Substitutions in a nanobody against an Immunity protein 35 domain

The starting design was a nanobody modelled with its CDRs and part of its framework against a helix and the adjoining strands and loops of an Immunity protein 35 domain-containing protein from Gammaproteobacteria. All structures and binding effects described here were computed, and none was measured in a laboratory.

The target sequence: MQNITLNDAHTLAEEFISKLGLDEELVVLDDETLTEDFGWVFFYNTKKFQETGDFRDMVGGNAPIIIDKESGRLTVTGTAHEVNHYIEEYRANRT

The starting nanobody, numbered sequentially along its chain: DVQLVESGGGLVQAGGSLGLSCAASGTIADLNIMGWYRQAPGKQREMVATSLSNGSTRYADSAKGRFTISRDNAKNTVYLQMNSLKPEDTAVYYCNYFEIESSAYSIDYWGQGTQVTVSS

This is the structural model for those sequences.
């Protein structure tokens, strides 16, 4: 019934991306998080990249994730388009 | 309530191959992560390979080039083909199923594990 908090959503995002990690730990890039009317868009990459800012520490294939503030539903976007494409798609199909 | 049925473990000579299978049944979410983890005696459980229901796969460095995860979404089944096995691959291999529920919490199911033993 009540909306989830950003902290709750962040925890869910961290749990989800922990299942995608390999030899490199993945973390949410907090400075990149987008706030939308429906919830949040989280970006993530390696902890090393978060610490260094060096592109050589990044790994590819990390599609941003959406967490809906009302339902707590997690949706995986894609990497083929800019993030606004996925945001607009999500908003259009949200019920 | 998701149930996992694992199969395929056993004893194999170094350099050999084994295929593991894990079938998920029950109420399966459209977005889920299934994967294989392993735990050797005295070590922490480690991720080997993961498969998102959208088709993305990821591998630990120790598995790259030797192991292949594949997925049949119609059967909610993941497979791990393990080639060029080494004694260091000896471990209990666990299937994992993970999803985020619509009420804002995660669900994490584990198989019972299957022993893989690679003799030198």
């Amino acid at each position: 019934m009540q909306n989830i908090t950003l902290n709750d959503a962040h925890t869910l995002a961290e749990e989800f991306i922990s299942k995608l990690g390999l030899d490199e730990e993945l973390v949410v890039l907090d400075d990149e998080t987008l706030t939308e009317d429906f919830g949040w868009v989280f970006f993530y990459n390696t902890k090393k990249f978060q610490e260094t800012g060096d592109f050589r520490d990044m790994v590819g294939g990390n599609a941003p994730i959406i967490i809906d503030k009302e339902s707590g539903r997690l949706t995986v976007t894609g990497t083929a388009h800019e993030v606004n494409h996925y945001i607009e798609e999500y908003r259009a199909n949200r019920t | 309530d998701v149930q996992l049925v694992e199969s395929g473990g056993g004893l194999v000579q170094a350099g050999g191959s084994l295929g593991l299978s894990c079938a998920a049944s029950g109420t399966i979410a459209d977005l889920n992560i299934m994967g294989w983890y392993r735990q050797a005696p005295g070590k922490q459980r480690e991720m080997v390979a993961t498969s998102l229901s959208n088709g993305s796969t990821r591998y630990a460095d120790s598995a790259k080039g030797r192991f292949t995860i594949s997925r049949d979404n119609a059967k909610n089944t993941v497979y791990l083909q393990m080639n060029s096995l080494k004694p260091e691959d000896t471990a209990v291999y666990y299937c994992n199923y993970f999803e985020i529920e619509s009420s804002a919490y995660s669900i994490d199911y584990w198989g019972q594990g299957t022993q893989v033993t690679v003799s030198s």

The nanobody's L31, I33, L52, F98 and I100 covered a hydrophobic patch formed by the target's L12, F16, L20, L74 and V76. Its N96, S106 and D108 made polar contacts with E15 and K19 on the target helix, while its R58 and D61 lay by the loop that follows. Each round altered the running best and was compared with it.

Round 1 tried N54Y in CDR2, and predicted binding was much weaker. The asparagine had only grazed the target's V76, and the tyrosine variant could not be placed reliably on the target. A large ring may not fit at this edge.

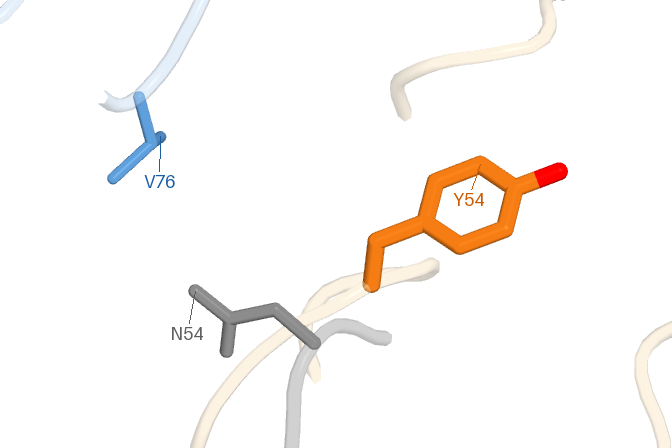
N54Y near the target's V76, with the old side chain gray, the new one orange and target residues blue. Dashes in these pictures mark polar contacts in a single prediction; the text follows the consensus of the predictions, so the two can differ.

In round 2, R58K+Y105P scored far below the running best. R58, in CDR2, had hydrogen bonded to the target's N62 and the backbone of its L20 and G61, while lying against L20 and L22. Y105, in CDR3, had merely brushed the target's L12. The variant's binding mode was uncertain. Lysine keeps the charge but lacks arginine's broad fan of donors, and proline constrains a loop, so either could have been responsible.

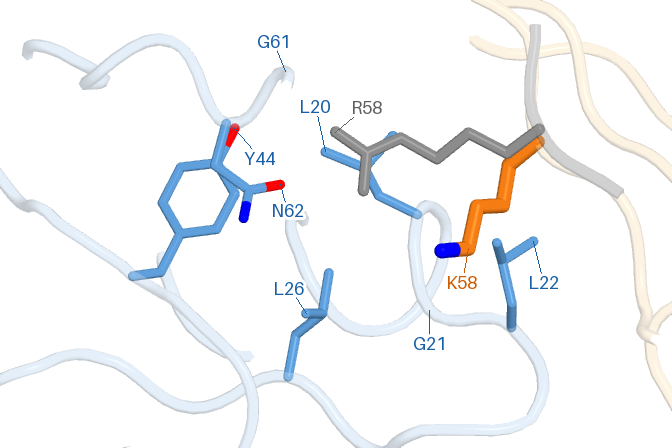
R58K, overlaid on the earlier pose, with the target's L20, L22, G61 and N62.

R58L+D108Y, in round 3, was predicted to be very harmful and gave no dependable pose. Leucine cannot supply R58's hydrogen bonds, and tyrosine cannot replace the salt bridge from D108 in CDR3 to the target's K19. Their separate costs could not be distinguished.

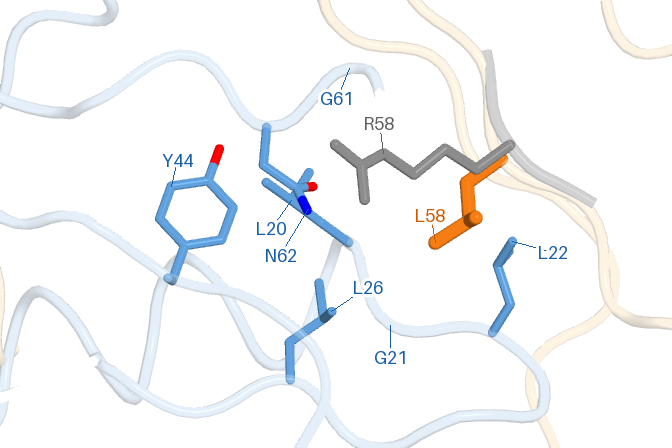
R58L, overlaid on the earlier pose, beside the target's L20, L22, G61 and N62.

Round 4 combined R58K+F98L, which was predicted to be deleterious. F98, in CDR3, had rested against E15, F16 and K19 of the target helix. The new contacts could not be read with confidence, but leucine offers less surface than a ring, and the lysine may again have contributed.

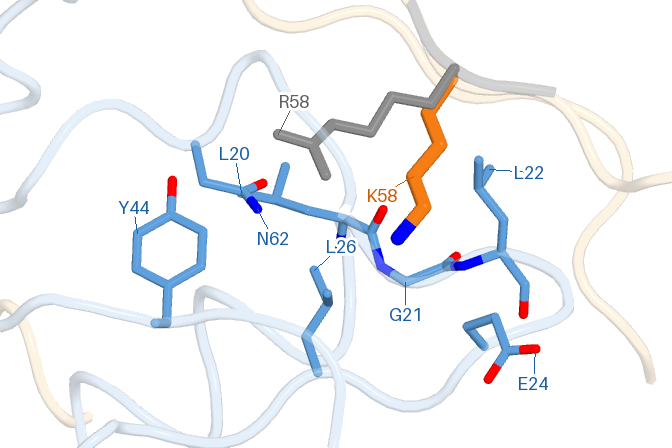
R58K, superposed on the earlier pose, near the target's L20, L22, Y44 and N62.

With I33L+Y59S in round 5, predicted binding was weaker. I33, in CDR1, had touched the target's F16 and K19, whereas leucine touched K19 and L20. The nanobody's L31 also lost the target's F16, and its L52 picked it up. Position 59, in CDR2, skimmed the target's L22 both before and after. The rearrangement around F16 may have been the cost, although loss of the tyrosine could not be excluded.

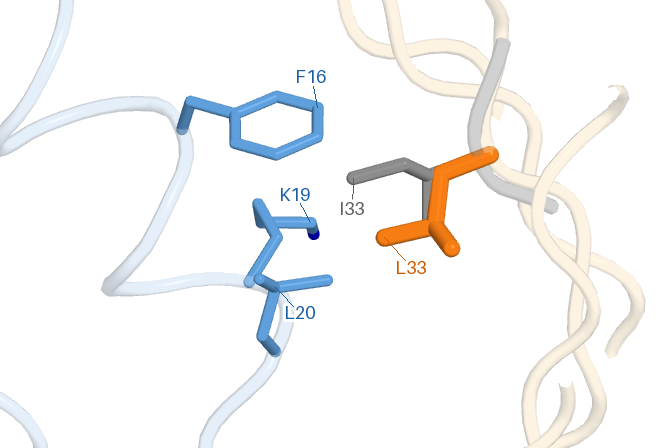
I33L with the target's F16, K19 and L20.

N54H, in round 6, scored well below the running best. The light contact with the target's V76 gave way to an unresolved pose. Histidine and tyrosine both put a ring here, which suggested limited room or a CDR2 turn that depends on asparagine.

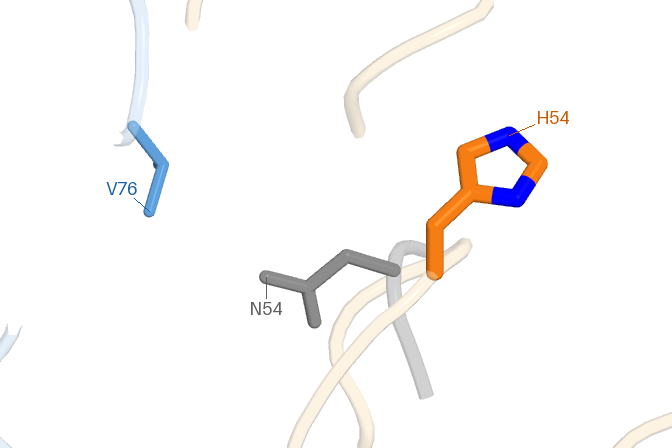
N54H, laid onto the earlier pose, near the target's V76.

Round 7 made Y105F, and it was predicted to be harmful. Both rings only brushed the target's L12, so the contacts did not explain the loss. The missing hydroxyl may have suited a position largely outside the interface.

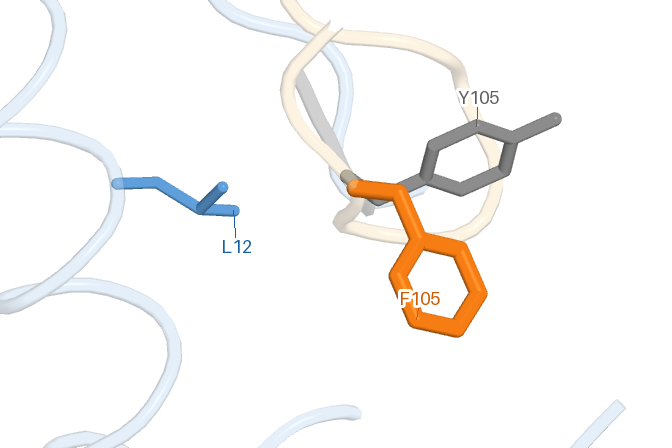
Y105F beside the target's L12.

Y105K+S106A, in round 8, was predicted to be beneficial and became the running best. Lysine kept the marginal contact with the target's L12. Next to it in CDR3, S106 had hydrogen bonded to the target's E15, and alanine now rested against that residue instead. The hydrogen bond was thus dispensable in this pair. Snug nonpolar contact or added positive charge near an acidic helix could have helped, but neither substitution was tested alone.

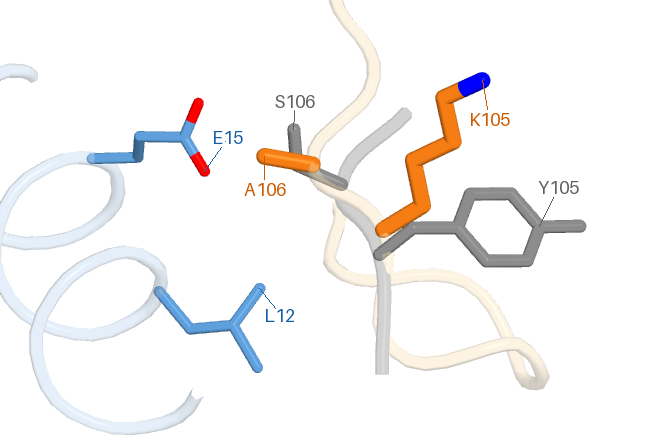
S106A and Y105K with the target's L12 and E15.

Round 9 introduced L52D, and predicted binding was far weaker. This CDR2 leucine had sat against the target's L20, and with aspartate the nanobody found no convincing placement. Burying a carboxylate against hydrocarbon, with nothing to replace its water, was probably too costly.

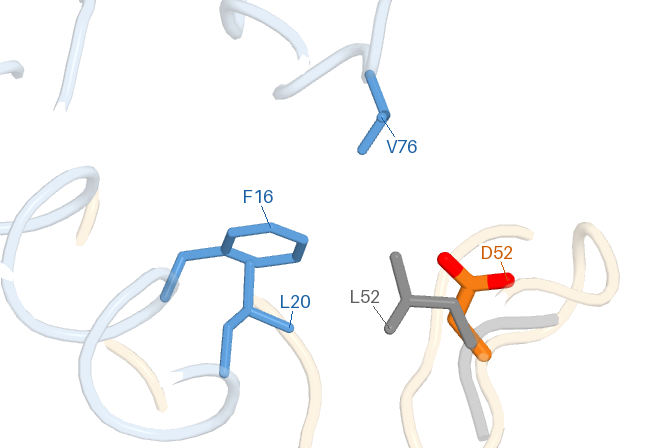
L52D, overlaid on the earlier pose, facing the target's F16, L20 and V76.

The CDR3 pair I100N+S103Y, in round 10, was predicted to be strongly deleterious. I100 had contacted the target's L12 and L74, while S103 had scarcely reached its M1. The resulting pose was unreliable. A polar amide is a poor match for leucines, though the bulky tyrosine might also have interfered.

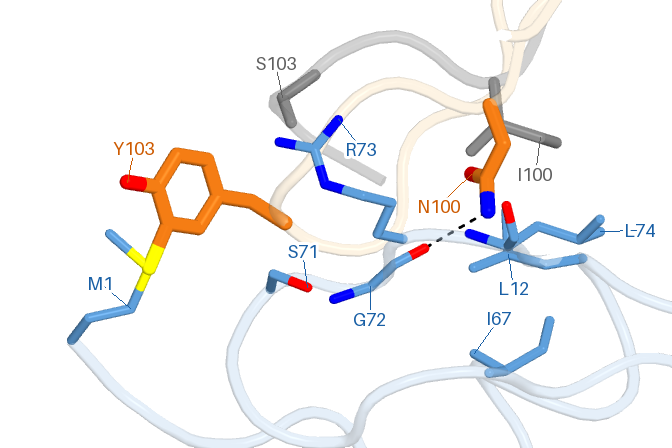
I100N and S103Y with target residues including M1, L12 and L74.

In round 11, R58H scored far below the running best and left the binding mode in doubt. As a lone substitution, it showed that changing R58 was enough for a large predicted loss. Histidine is shorter and usually uncharged, and presumably could not span the target's L20, G61 and N62.

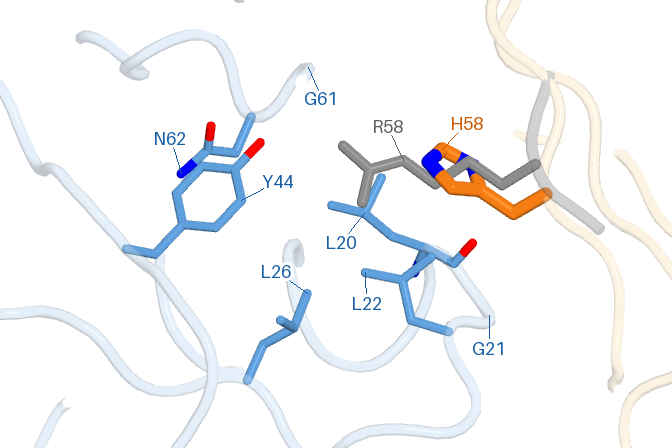
R58H among the target's L20, L22, G61 and N62.

For E101D, in round 12, predicted binding was stronger, and the substitution was carried forward. Neither acid at this CDR3 position made a persistent contact with the target, so the interface offered no explanation. The shorter side chain may have favored a useful loop conformation.

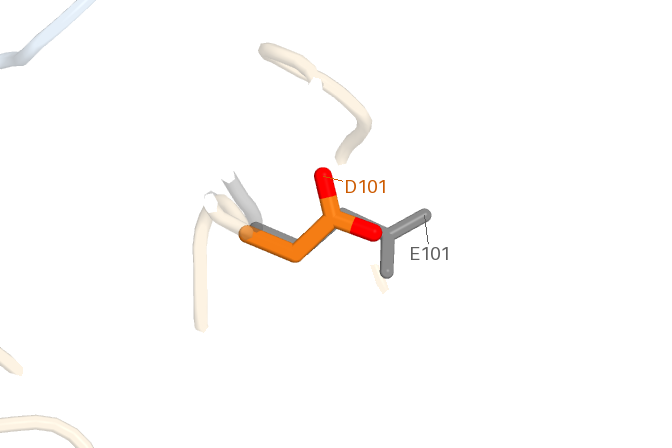
E101D, with no target residue close enough to be drawn.

Round 13 tested F98Y, which was predicted to be very harmful. Phenylalanine had fitted against the target's E15, F16 and K19, but the tyrosine variant had no trustworthy pose. Since only a hydroxyl was added, the site probably lacked either space or a polar partner for it.

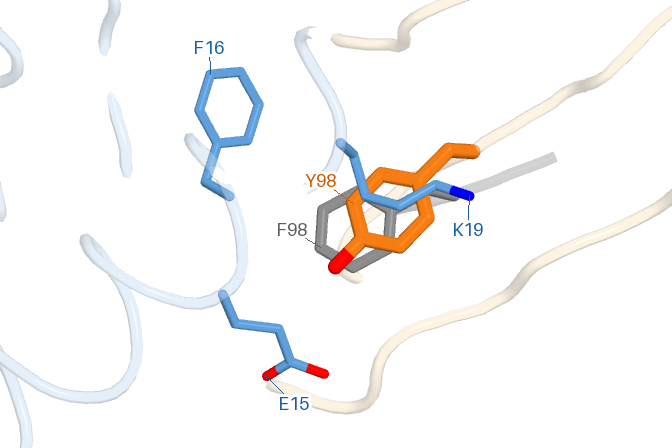
F98Y against the target's E15, F16 and K19.

L31S+S102Y followed in round 14 and scored much lower than the running best. L31, in CDR1, had bridged the target's F16, L74 and V76, and S102, in CDR3, had just grazed its S71. No clear binding mode emerged. Serine would leave that hydrophobic patch poorly covered, a plausible cause that could not be separated from the added tyrosine.

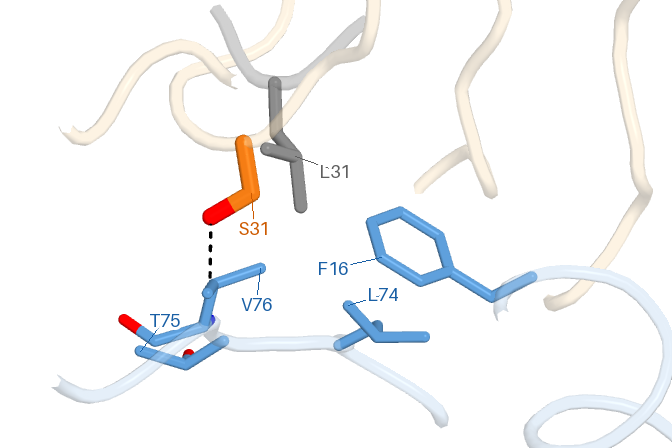
L31S with the target's F16, L74 and V76.

A104L, in round 15, was predicted to be neutral and was not kept. The CDR3 alanine had touched the target's G72, and leucine reached L12 as well. However, the nanobody's F98 lost contact with the target's E15, and its I100 with the target's L74. The larger side chain seemed to trade existing contact for new.

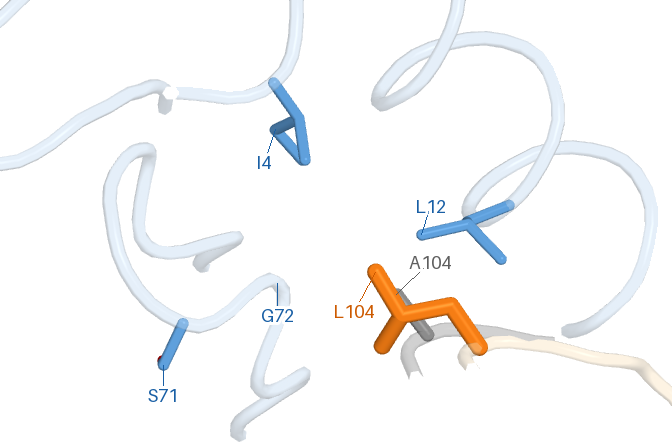
A104L near the target's L12 and G72.

Round 16 tried R58I, and predicted binding was far weaker, with the pose again uncertain. Isoleucine might suit the target's L20 and L22, but it cannot hydrogen bond to the nearby backbone or N62. Together with the lysine, leucine and histidine variants, this suggested that the site needed arginine's combination of reach and donors.

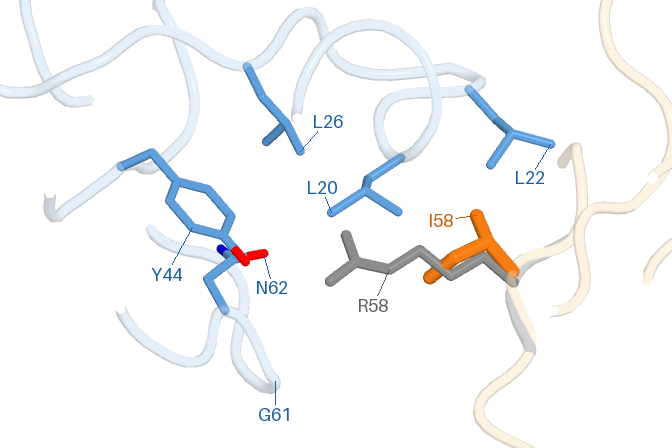
R58I, superposed on the earlier pose, with the target's L20, L22, G61 and N62.

T50V, in round 17, was predicted to be helpful and became the running best. Both side chains at this CDR2 position lay only lightly against the target's K19 and L22, so no new contact accounted for the gain. Valine keeps threonine's shape with a methyl in place of the hydroxyl, which may have suited the largely nonpolar surroundings.

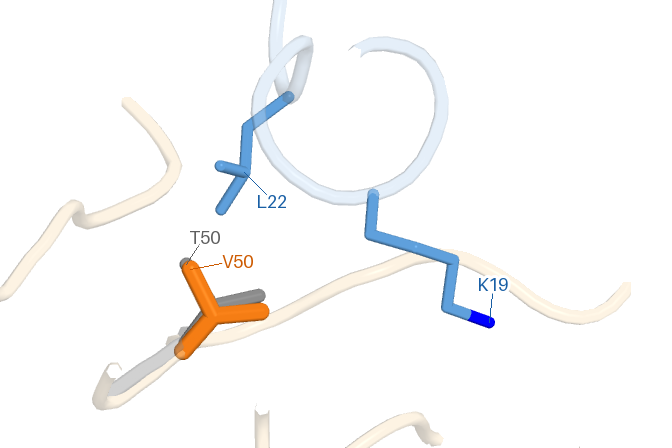
T50V beside the target's K19 and L22.

The overall best design carried T50V+E101D+Y105K+S106A and scored far above the start, with a confidently predicted interface. Most original contacts remained. In the framework, Y37 now hydrogen bonded to the target's K19, A60 met its L22, and M47 had exchanged the target's G21 for L22, though these shifts could not be assigned to any one substitution.

Its sequence: DVQLVESGGGLVQAGGSLGLSCAASGTIADLNIMGWYRQAPGKQREMVAVSLSNGSTRYADSAKGRFTISRDNAKNTVYLQMNSLKPEDTAVYYCNYFEIDSSAKAIDYWGQGTQVTVSS

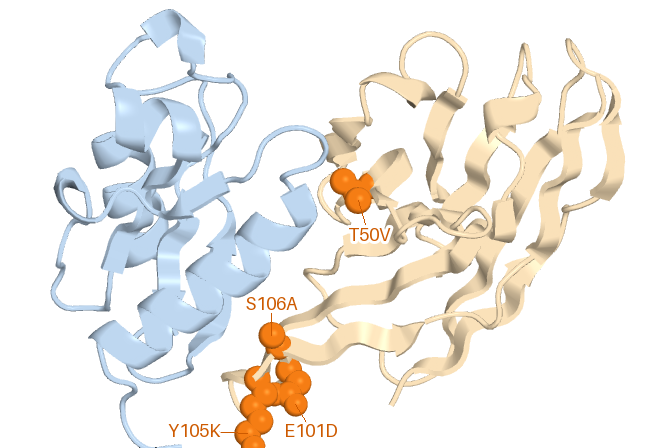
The final complex, with the target pale blue, the nanobody pale orange and side chains that differ from the start as orange spheres.

Against this target, the predictions favor a binder that covers L12, F16, L20, L74 and V76 with closely fitting nonpolar side chains, here the nanobody's L31, I33, L52, F98 and I100. The evidence is most direct for L52 and F98, which were each changed alone. The models also favor arginine at binder position 58, bonding to the target's L20, G61 and N62, and they surround the target's K19 with polar partners, the binder's Y37, N96 and D108, although these were not tested individually. Around that core they prefer valine at binder position 50, aspartate at 101, and lysine at 105 paired with alanine at 106. They argue against replacing R58, putting charge or polarity into the hydrophobic core, and placing a ring at binder position 54, while extra bulk at 104 brings no predicted gain.